Engineer: The target is a winged helix-turn-helix domain-containing protein from Planctomycetota: MATATLENELDTIGYTAGMIWHFLGDNGPTTMTQLVKAIDAPRDKVMQGVGWLAREGKICYEEGSRSKTIRLV

The starting antibody Fv, numbered sequentially along each chain, is: VH: QVQLQQSGPELVRPGASVKMSCKASGYNIKSGRMHWVKQRPGQALEWIGMIRSREQQTTLNQKFRGKATLNVDKSSNTAYMQLSSLTSEDSAVYYCARFGNLAFYWGQGTTLTVSS VL: DIQMTQSPASLSASVGETVTITCRASENIYLFLTWYQQKQGKSPQLLVYNALKLSEGVPSRFSGSGSGTQFSLKINSLQPEDFGGYFCQHIGHDHFTFGGGTKLEVK

This is the structural model for those sequences.
Amino acid sequence: MATATLENELDTIGYTAGMIWHFLGDNGPTTMTQLVKAIDAPRDKVMQGVGWLAREGKICYEEGSRSKTIRLV
Amino acid sequence: QVQLQQSGPELVRPGASVKMSCKASGYNIKSGRMHWVKQRPGQALEWIGMIRSREQQTTLNQKFRGKATLNVDKSSNTAYMQLSSLTSEDSAVYYCARFGNLAFYWGQGTTLTVSS
Amino acid sequence: DIQMTQSPASLSASVGETVTITCRASENIYLFLTWYQQKQGKSPQLLVYNALKLSEGVPSRFSGSGSGTQFSLKINSLQPEDFGGYFCQHIGHDHFTFGGGTKLEVK
């Protein structure tokens, strides 16, 4: 619903990246599965948003004993 | 219900320092972000900075570097801001605000008066 | 830093009128804009978040619109309790910028 007013693909991805950024800032290290459940966007947009943040150098991955998490640098 | 209770008004002399508190209830401060905002009488709000509680990491507006210091005491569920080298320009209401759901949730404000 | 330009700085209106307040961002901020009301002597109160979404308990006569760089807060059929201060806020990453504010006064 929130992304319904964004009229181009790049704006939708950029907005989704911002949502992920704020979620990670508030919640700390988070798995991709948790992000997909938490962010109000389709799974493929969440994945594109993570890629956007990765390209900007704003996230890193941490290997845990059971799962890989994403956190803000 | 989340509530932020700020410390009472302060009257101080120029050149002094002051430390303000912001006690959270209904919410555990050990995670999330706490923000601080300045508002001089009749003027716009100015963002001072934030602290990410989990990392104990601060981000300050460049204007407030060297002026403001932010801290969180997780055991007392309280955030603190210290202002140093006070001048009359520091006289203002100071708010703490919890960030969540893309918005600020504000405390009641602490009035600081710097008077010679 | 992203600059937020809010207009008008002050506005006089009568009960029952419709008013619009605007904020312009210096660059694309998508939907990361929030509107607050601030009565004199009180802390700000959330009205609209994510540019478009009305906060719980806010009357439906308030609405937010816009995206990107241009945003508006509209108040239909002003009520006596609506007079006071209004401002927008960019929800940024490492910096949070407020608009200069609008004082809405009874005519």
């Amino acid at each position: 619903m929130a992304t319904a007013t964004l009229e181009n693909e790049l704006d939708t991805i950029g907005y989704t990246a911002g949502m992920i950024w704020h979620f990670l800032g508030d919640n700390g290290p988070t798995t991709m599965t948790q992000l997909v459940k938490a962010i109000d966007a389709p799974r493929d947009k969440v994945m594109q948003g993570v890629g956007w943040l990765a390209r900007e150098g704003k996230i890193c991955y941490e290997e845990g004993s059971r799962s890989k998490t994403i956190r803000l640098v | 219900q989340v509530q932020l209770q700020q410390s009472g008004p302060e009257l101080v002399r120029p050149g002094a320092s002051v430390k303000m508190s912001c006690k959270a209830s209904g919410y555990n401060i050990k995670s999330g972000r706490m923000h601080w905002v300045k508002q001089r009488p009749g003027q716009a709000l100015e963002w001072i900075g934030m602290i990410r509680s989990r990392e104990q990491q601060t981000t300050l507006n460049q204007k407030f570097r060297g002026k403001a210091t932010l801290n969180v005491d997780k055991s007392s569920n309280t955030a603190y801001m210290q202002l140093s080298s006070l001048t009359s320009e520091d006289s203002a209401v100071y708010y703490c605000a919890r960030f969540g759901n893309l918005a600020f949730y504000w405390g009641q404000g602490t009035t600081l008066t710097v008077s010679s | 830093d992203i600059q937020m330009t809010q207009s008008p700085a002050s506005l006089s209106a009568s009960v029952g009128e419709t008013v619009t307040i605007t904020c312009r961002a210096s660059e694309n901020i998508y939907l990361f804009l929030t509107w607050y009301q601030q009565k004199q002597g009180k802390s700000p109160q959330l009205l609209v978040y994510n540019a478009l979404k009305l906060s719980e308990g806010v009357p439906s006569r308030f609405s937010g619109s816009g995206s990107g760089t241009q945003f508006s807060l509209k108040i239909n059929s002003l009520q006596p309790e609506d007079f006071g201060g209004y401002f927008c806020q960019h929800i940024g990453h490492d910096h949070f910028t407020f608009g200069g504010g609008t004082k809405l006064e009874v005519k």

Analyst: All structures and binding outcomes here are computational predictions, and none has been measured.

Engineer: What happens in the first trial, light-chain F32R?

Analyst: It is predicted to impair binding severely. The phenylalanine in CDR-L1 lies against Y15, G18 and M19 on a target helix. A charged side chain probably suits that largely nonpolar patch poorly, but the variant cannot be placed reliably, so its contacts are unknown.

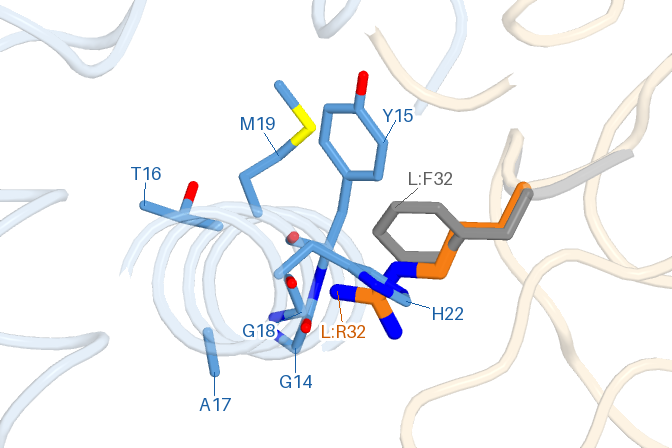
Light-chain F32R overlaid on the earlier pose, with the old side chain gray, the new one orange and target residues, including Y15, G18 and M19, blue. The close-ups each come from a single predicted structure, whose polar contacts are dashed; some don't hold up in repeat predictions, and the text doesn't count them.

Engineer: What about heavy-chain Q57Y with light-chain I91D and G92F?

Analyst: Together they score above the start and become the running best. In CDR-L3, D91 keeps the isoleucine's packing against target H22 and makes a backbone hydrogen bond to it, as G92 did before. Neither light-chain F92 nor heavy-chain Y57 has a steady contact, but heavy-chain R33 and M50 gain packing while some is lost elsewhere. No single change can take the credit.

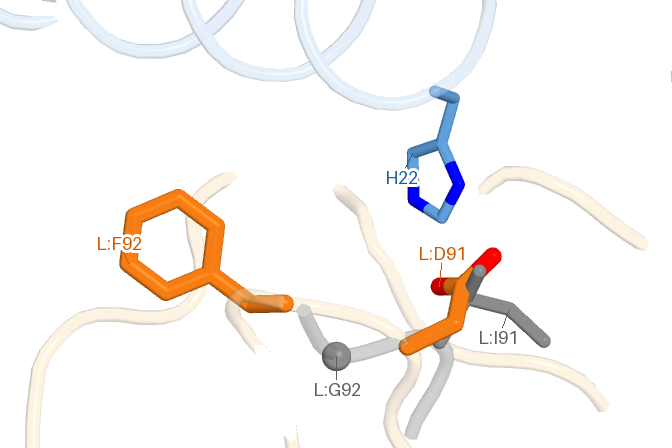
Light-chain I91D and G92F beside target H22.

Engineer: On that design, how does light-chain F96W fare?

Analyst: It scores below the running best. This CDR-L3 phenylalanine rests against target W21 and H22, whereas tryptophan holds neither, and heavy-chain M50 also loses target W21. The larger ring may not fit, so F96 stays.

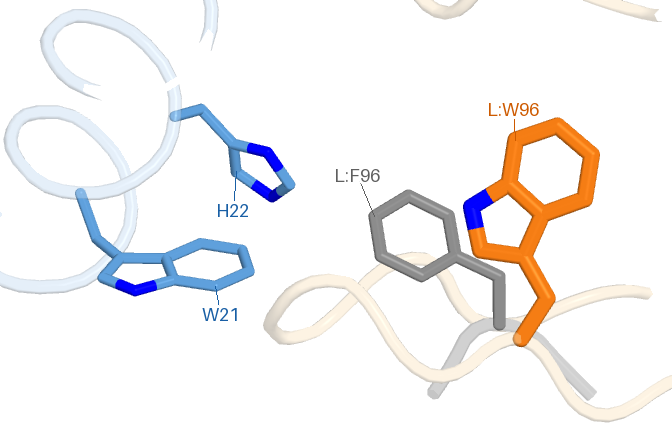
Light-chain F96W with target W21 and H22.

Engineer: And heavy-chain S31N, in CDR-H1?

Analyst: Predicted binding is essentially unchanged. Both serine and asparagine only graze target D26, so there seems little to gain from swapping these small polar groups. Serine stays.

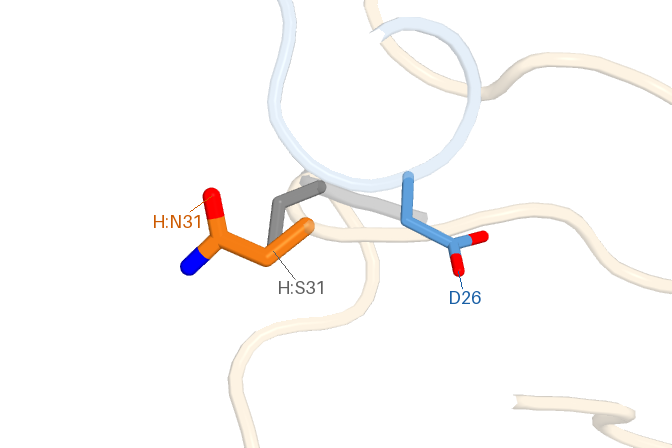
Heavy-chain S31N near target D26.

Engineer: What does light-chain F32M do?

Analyst: It scores far below the running best. Phenylalanine here spans target Y15, G18, M19 and H22, while methionine keeps only Y15 and G18. Being hydrophobic is apparently not enough, and the broad, flat ring probably matters.

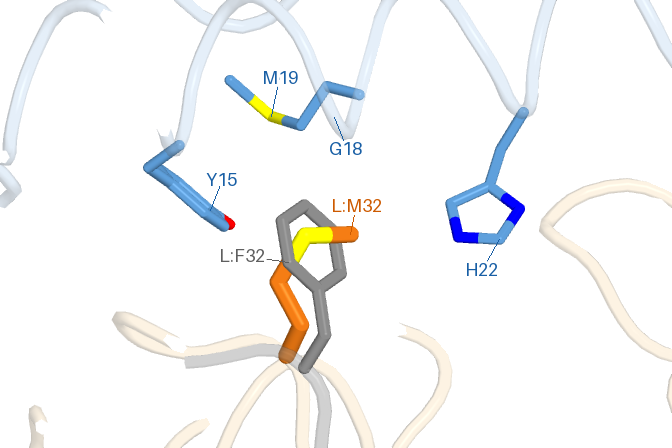
Light-chain F32M with target Y15, G18, M19 and H22.

Engineer: How about light-chain H93L, in CDR-L3?

Analyst: This is predicted to improve binding and is carried forward. Histidine hydrogen-bonds to target K58. Leucine bonds to K58 through its backbone and also settles against target W21 and L53, and that hydrophobic packing plausibly explains the gain. Nearby, light-chain D91 adds a hydrogen bond to target H22, and light-chain F92 now meets target G18.

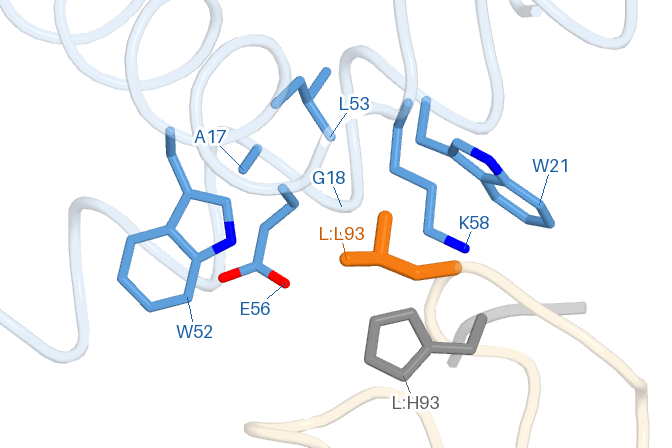
Light-chain H93L among target W21, L53 and K58.

Engineer: What comes of heavy-chain N28D, S31R and R54E together?

Analyst: They score about level with the running best and are not kept. In CDR-H1, position 28 still has no steady contact, and R31 merely brushes target D26 and N27. In CDR-H2, position 54 trades a hydrogen bond to the backbone of target N27 for packing on target G28. This edge seems tolerant of altered charges, though their effects could cancel.

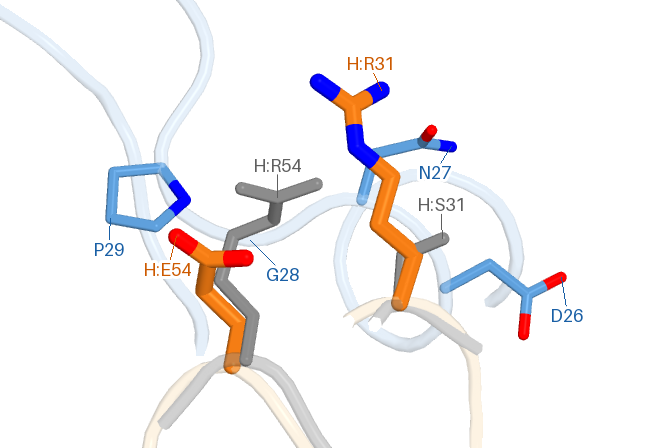
Heavy-chain R54E and S31R near target D26, N27, G28 and P29.

Engineer: And heavy-chain G32N with light-chain F32L and D94M?

Analyst: The combination is predicted to impair binding greatly. The pose shifts, and heavy-chain position 32 loses its backbone hydrogen bond with target D26. Light-chain L32 retains only target Y15, while light-chain position 94 still just skims the surface. Losing the ring is a likely contributor, given the earlier trials, but it is not isolated here.

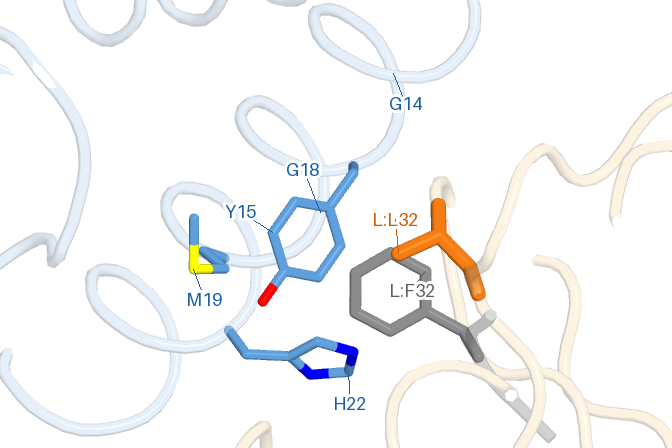
Light-chain F32L with target Y15, G18, M19 and H22.

Engineer: What about light-chain D94W alone?

Analyst: Predicted binding falls, so aspartate stays. It hardly reaches target W21, whereas tryptophan packs against target K58. However, light-chain D91 loses a hydrogen bond to target H22, suggesting that the added bulk disturbs CDR-L3.

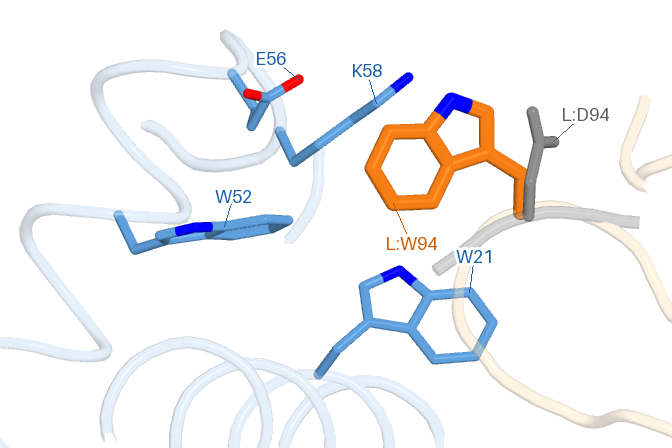
Light-chain D94W near target W21 and K58.

Engineer: How does light-chain L93E compare?

Analyst: It scores below the running best. Glutamate forms a salt bridge with target K58, but gives up leucine's packing on target W21 and L53 and sits near the like charge of target E56. Hydrogen bonds from heavy-chain R54 and light-chain N50 also disappear. These costs probably outweigh the salt bridge.

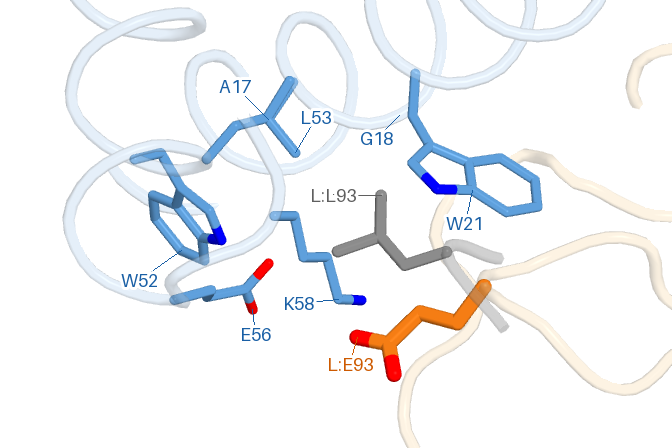
Light-chain L93E among target W21, L53, E56 and K58.

Engineer: And light-chain L31K, in CDR-L1?

Analyst: It makes little predicted difference, and leucine stays. Leucine touches target L6 and Y15, while lysine keeps only Y15, perhaps using its nonpolar stem. The L6 contact appears dispensable.

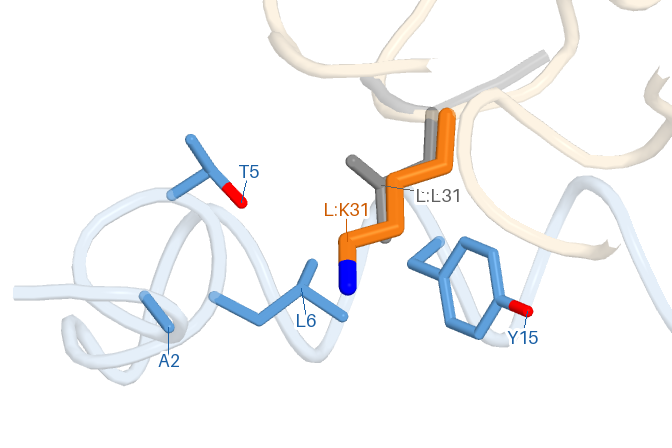
Light-chain L31K with target L6 and Y15.

Engineer: What happens with heavy-chain Y57M plus light-chain L93Y and F96L?

Analyst: The set roughly ties the running best and is not adopted. Light-chain Y93 keeps the packing on target W21 and L53, extends it to E56 and K58, and hydrogen-bonds to E56. Light-chain L96 lets go of target W21 and H22, and heavy-chain M57 loses a faint touch on target V73. Gains may offset losses, or the lost contacts may matter little.

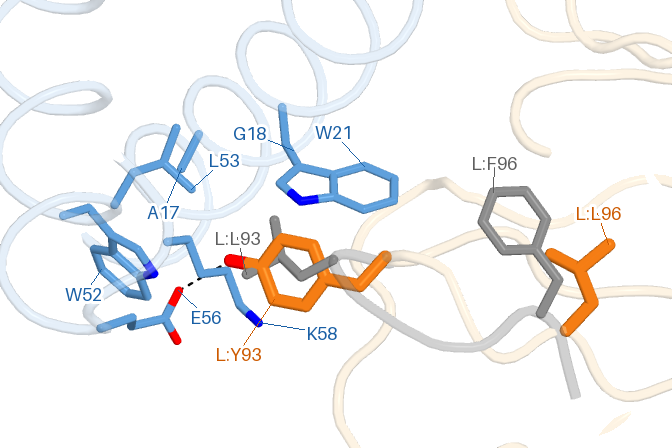
Light-chain L93Y and F96L with target W21, L53, E56 and K58.

Engineer: What does light-chain L93M give?

Analyst: Predicted binding holds steady, so leucine remains. Methionine preserves leucine's contacts and also reaches target A17, G18 and W52. Both suit a hydrophobic patch, and the contacts do not explain why the wider reach brings no benefit.

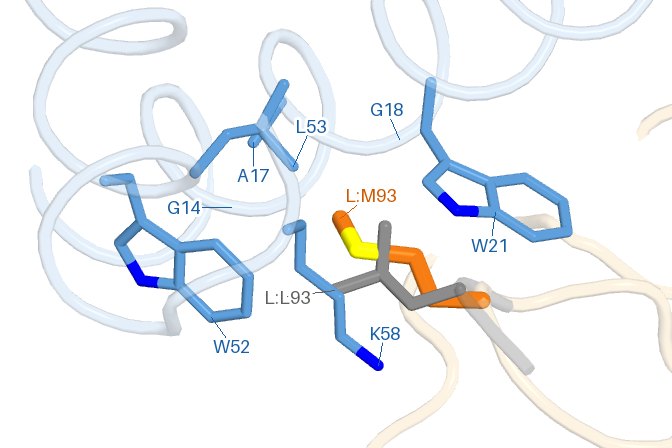
Light-chain L93M among target A17, G18, W21, W52 and L53.

Engineer: How about heavy-chain M50F, in CDR-H2?

Analyst: It scores on a par with the running best and is not kept. Either side chain packs against target W21. With phenylalanine, heavy-chain R33 switches from target H22 to W21, and heavy-chain G32 loses its bond to target D26. This looks like an even exchange of contacts.

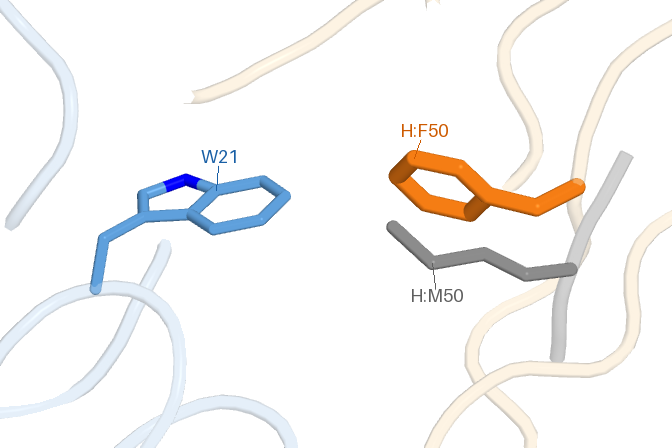
Heavy-chain M50F beside target W21.

Engineer: And heavy-chain G32N with light-chain L31F and F32T?

Analyst: That design scores far below the running best. The pose moves, and light-chain T32 meets target G18 and W21, abandoning Y15, M19 and H22. Light-chain F31 adds target G14 to leucine's contacts, but heavy-chain N32 loses target D26, and heavy-chain R33 loses target H22 and G25. The missing ring is again a suspect, though replacing the glycine may also hurt.

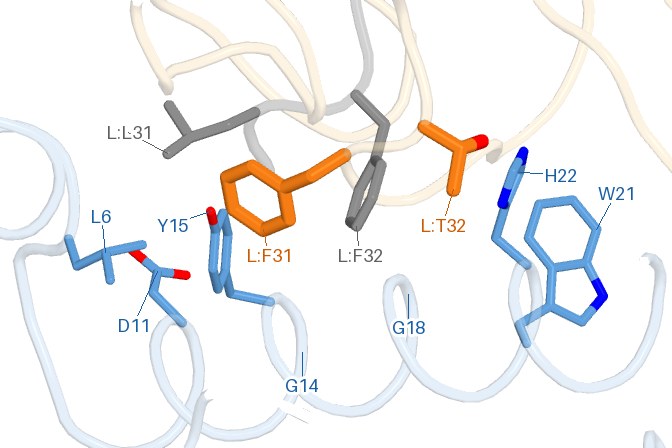
Light-chain F32T and L31F with target L6, G14, Y15, G18, W21 and H22.

Engineer: What is the outcome of light-chain F96H?

Analyst: Predicted binding is about the same, and phenylalanine stays. Histidine keeps target W21 but not H22. Light-chain D94 gains a salt bridge with target K58, while light-chain L93 loses target L53. A compact ring seems easier to accommodate than tryptophan.

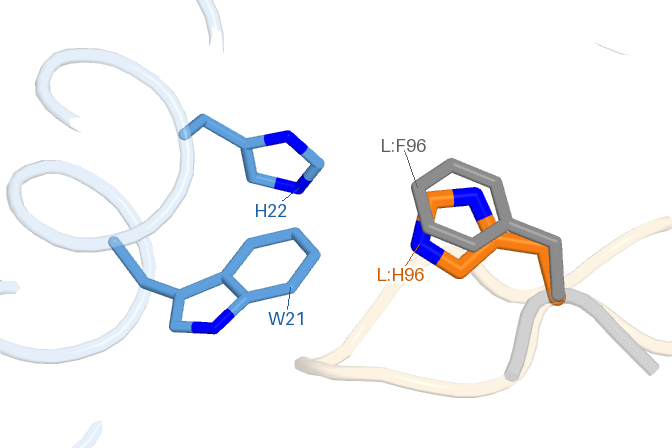
Light-chain F96H beside target W21 and H22.

Engineer: Which design is best overall?

Analyst: The one carrying heavy-chain Q57Y and light-chain I91D, G92F and H93L. It scores far above the start, with a confidently predicted interface: VH: QVQLQQSGPELVRPGASVKMSCKASGYNIKSGRMHWVKQRPGQALEWIGMIRSREQYTTLNQKFRGKATLNVDKSSNTAYMQLSSLTSEDSAVYYCARFGNLAFYWGQGTTLTVSS VL: DIQMTQSPASLSASVGETVTITCRASENIYLFLTWYQQKQGKSPQLLVYNALKLSEGVPSRFSGSGSGTQFSLKINSLQPEDFGGYFCQHDFLDHFTFGGGTKLEVK

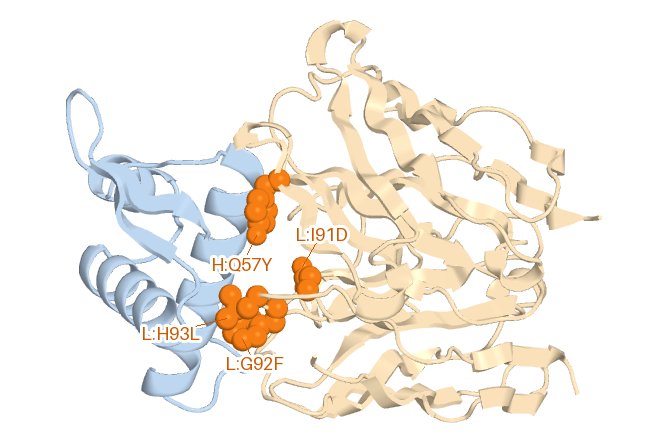
The final complex, with the target pale blue, the binder pale orange and side chains that differ from the start as orange spheres.

Engineer: So what does this target want from a binder?

Analyst: The predictions favor covering the target's helical face around Y15, G18, M19, W21 and H22. Phenylalanine at light-chain 32 is the clearest preference, since every design replacing it scores far lower. Light-chain 93 favors a hydrophobic side chain, such as leucine or methionine, against target W21 and L53. Target W21 also accepts phenylalanine or histidine at light-chain 96, and methionine or phenylalanine at heavy-chain 50.

Polar contacts border this packing in the model. Light-chain D91 and heavy-chain R33 hydrogen-bond to target H22, and target D26 takes a salt bridge from heavy-chain R33 and a backbone bond from heavy-chain G32, although no trial isolates their contributions. Position 31 on either chain appears more forgiving.

The predictions argue against tryptophan at light-chain 94 or 96 and glutamate at light-chain 93, and they suggest that a new contact is worth little if it displaces those already in place.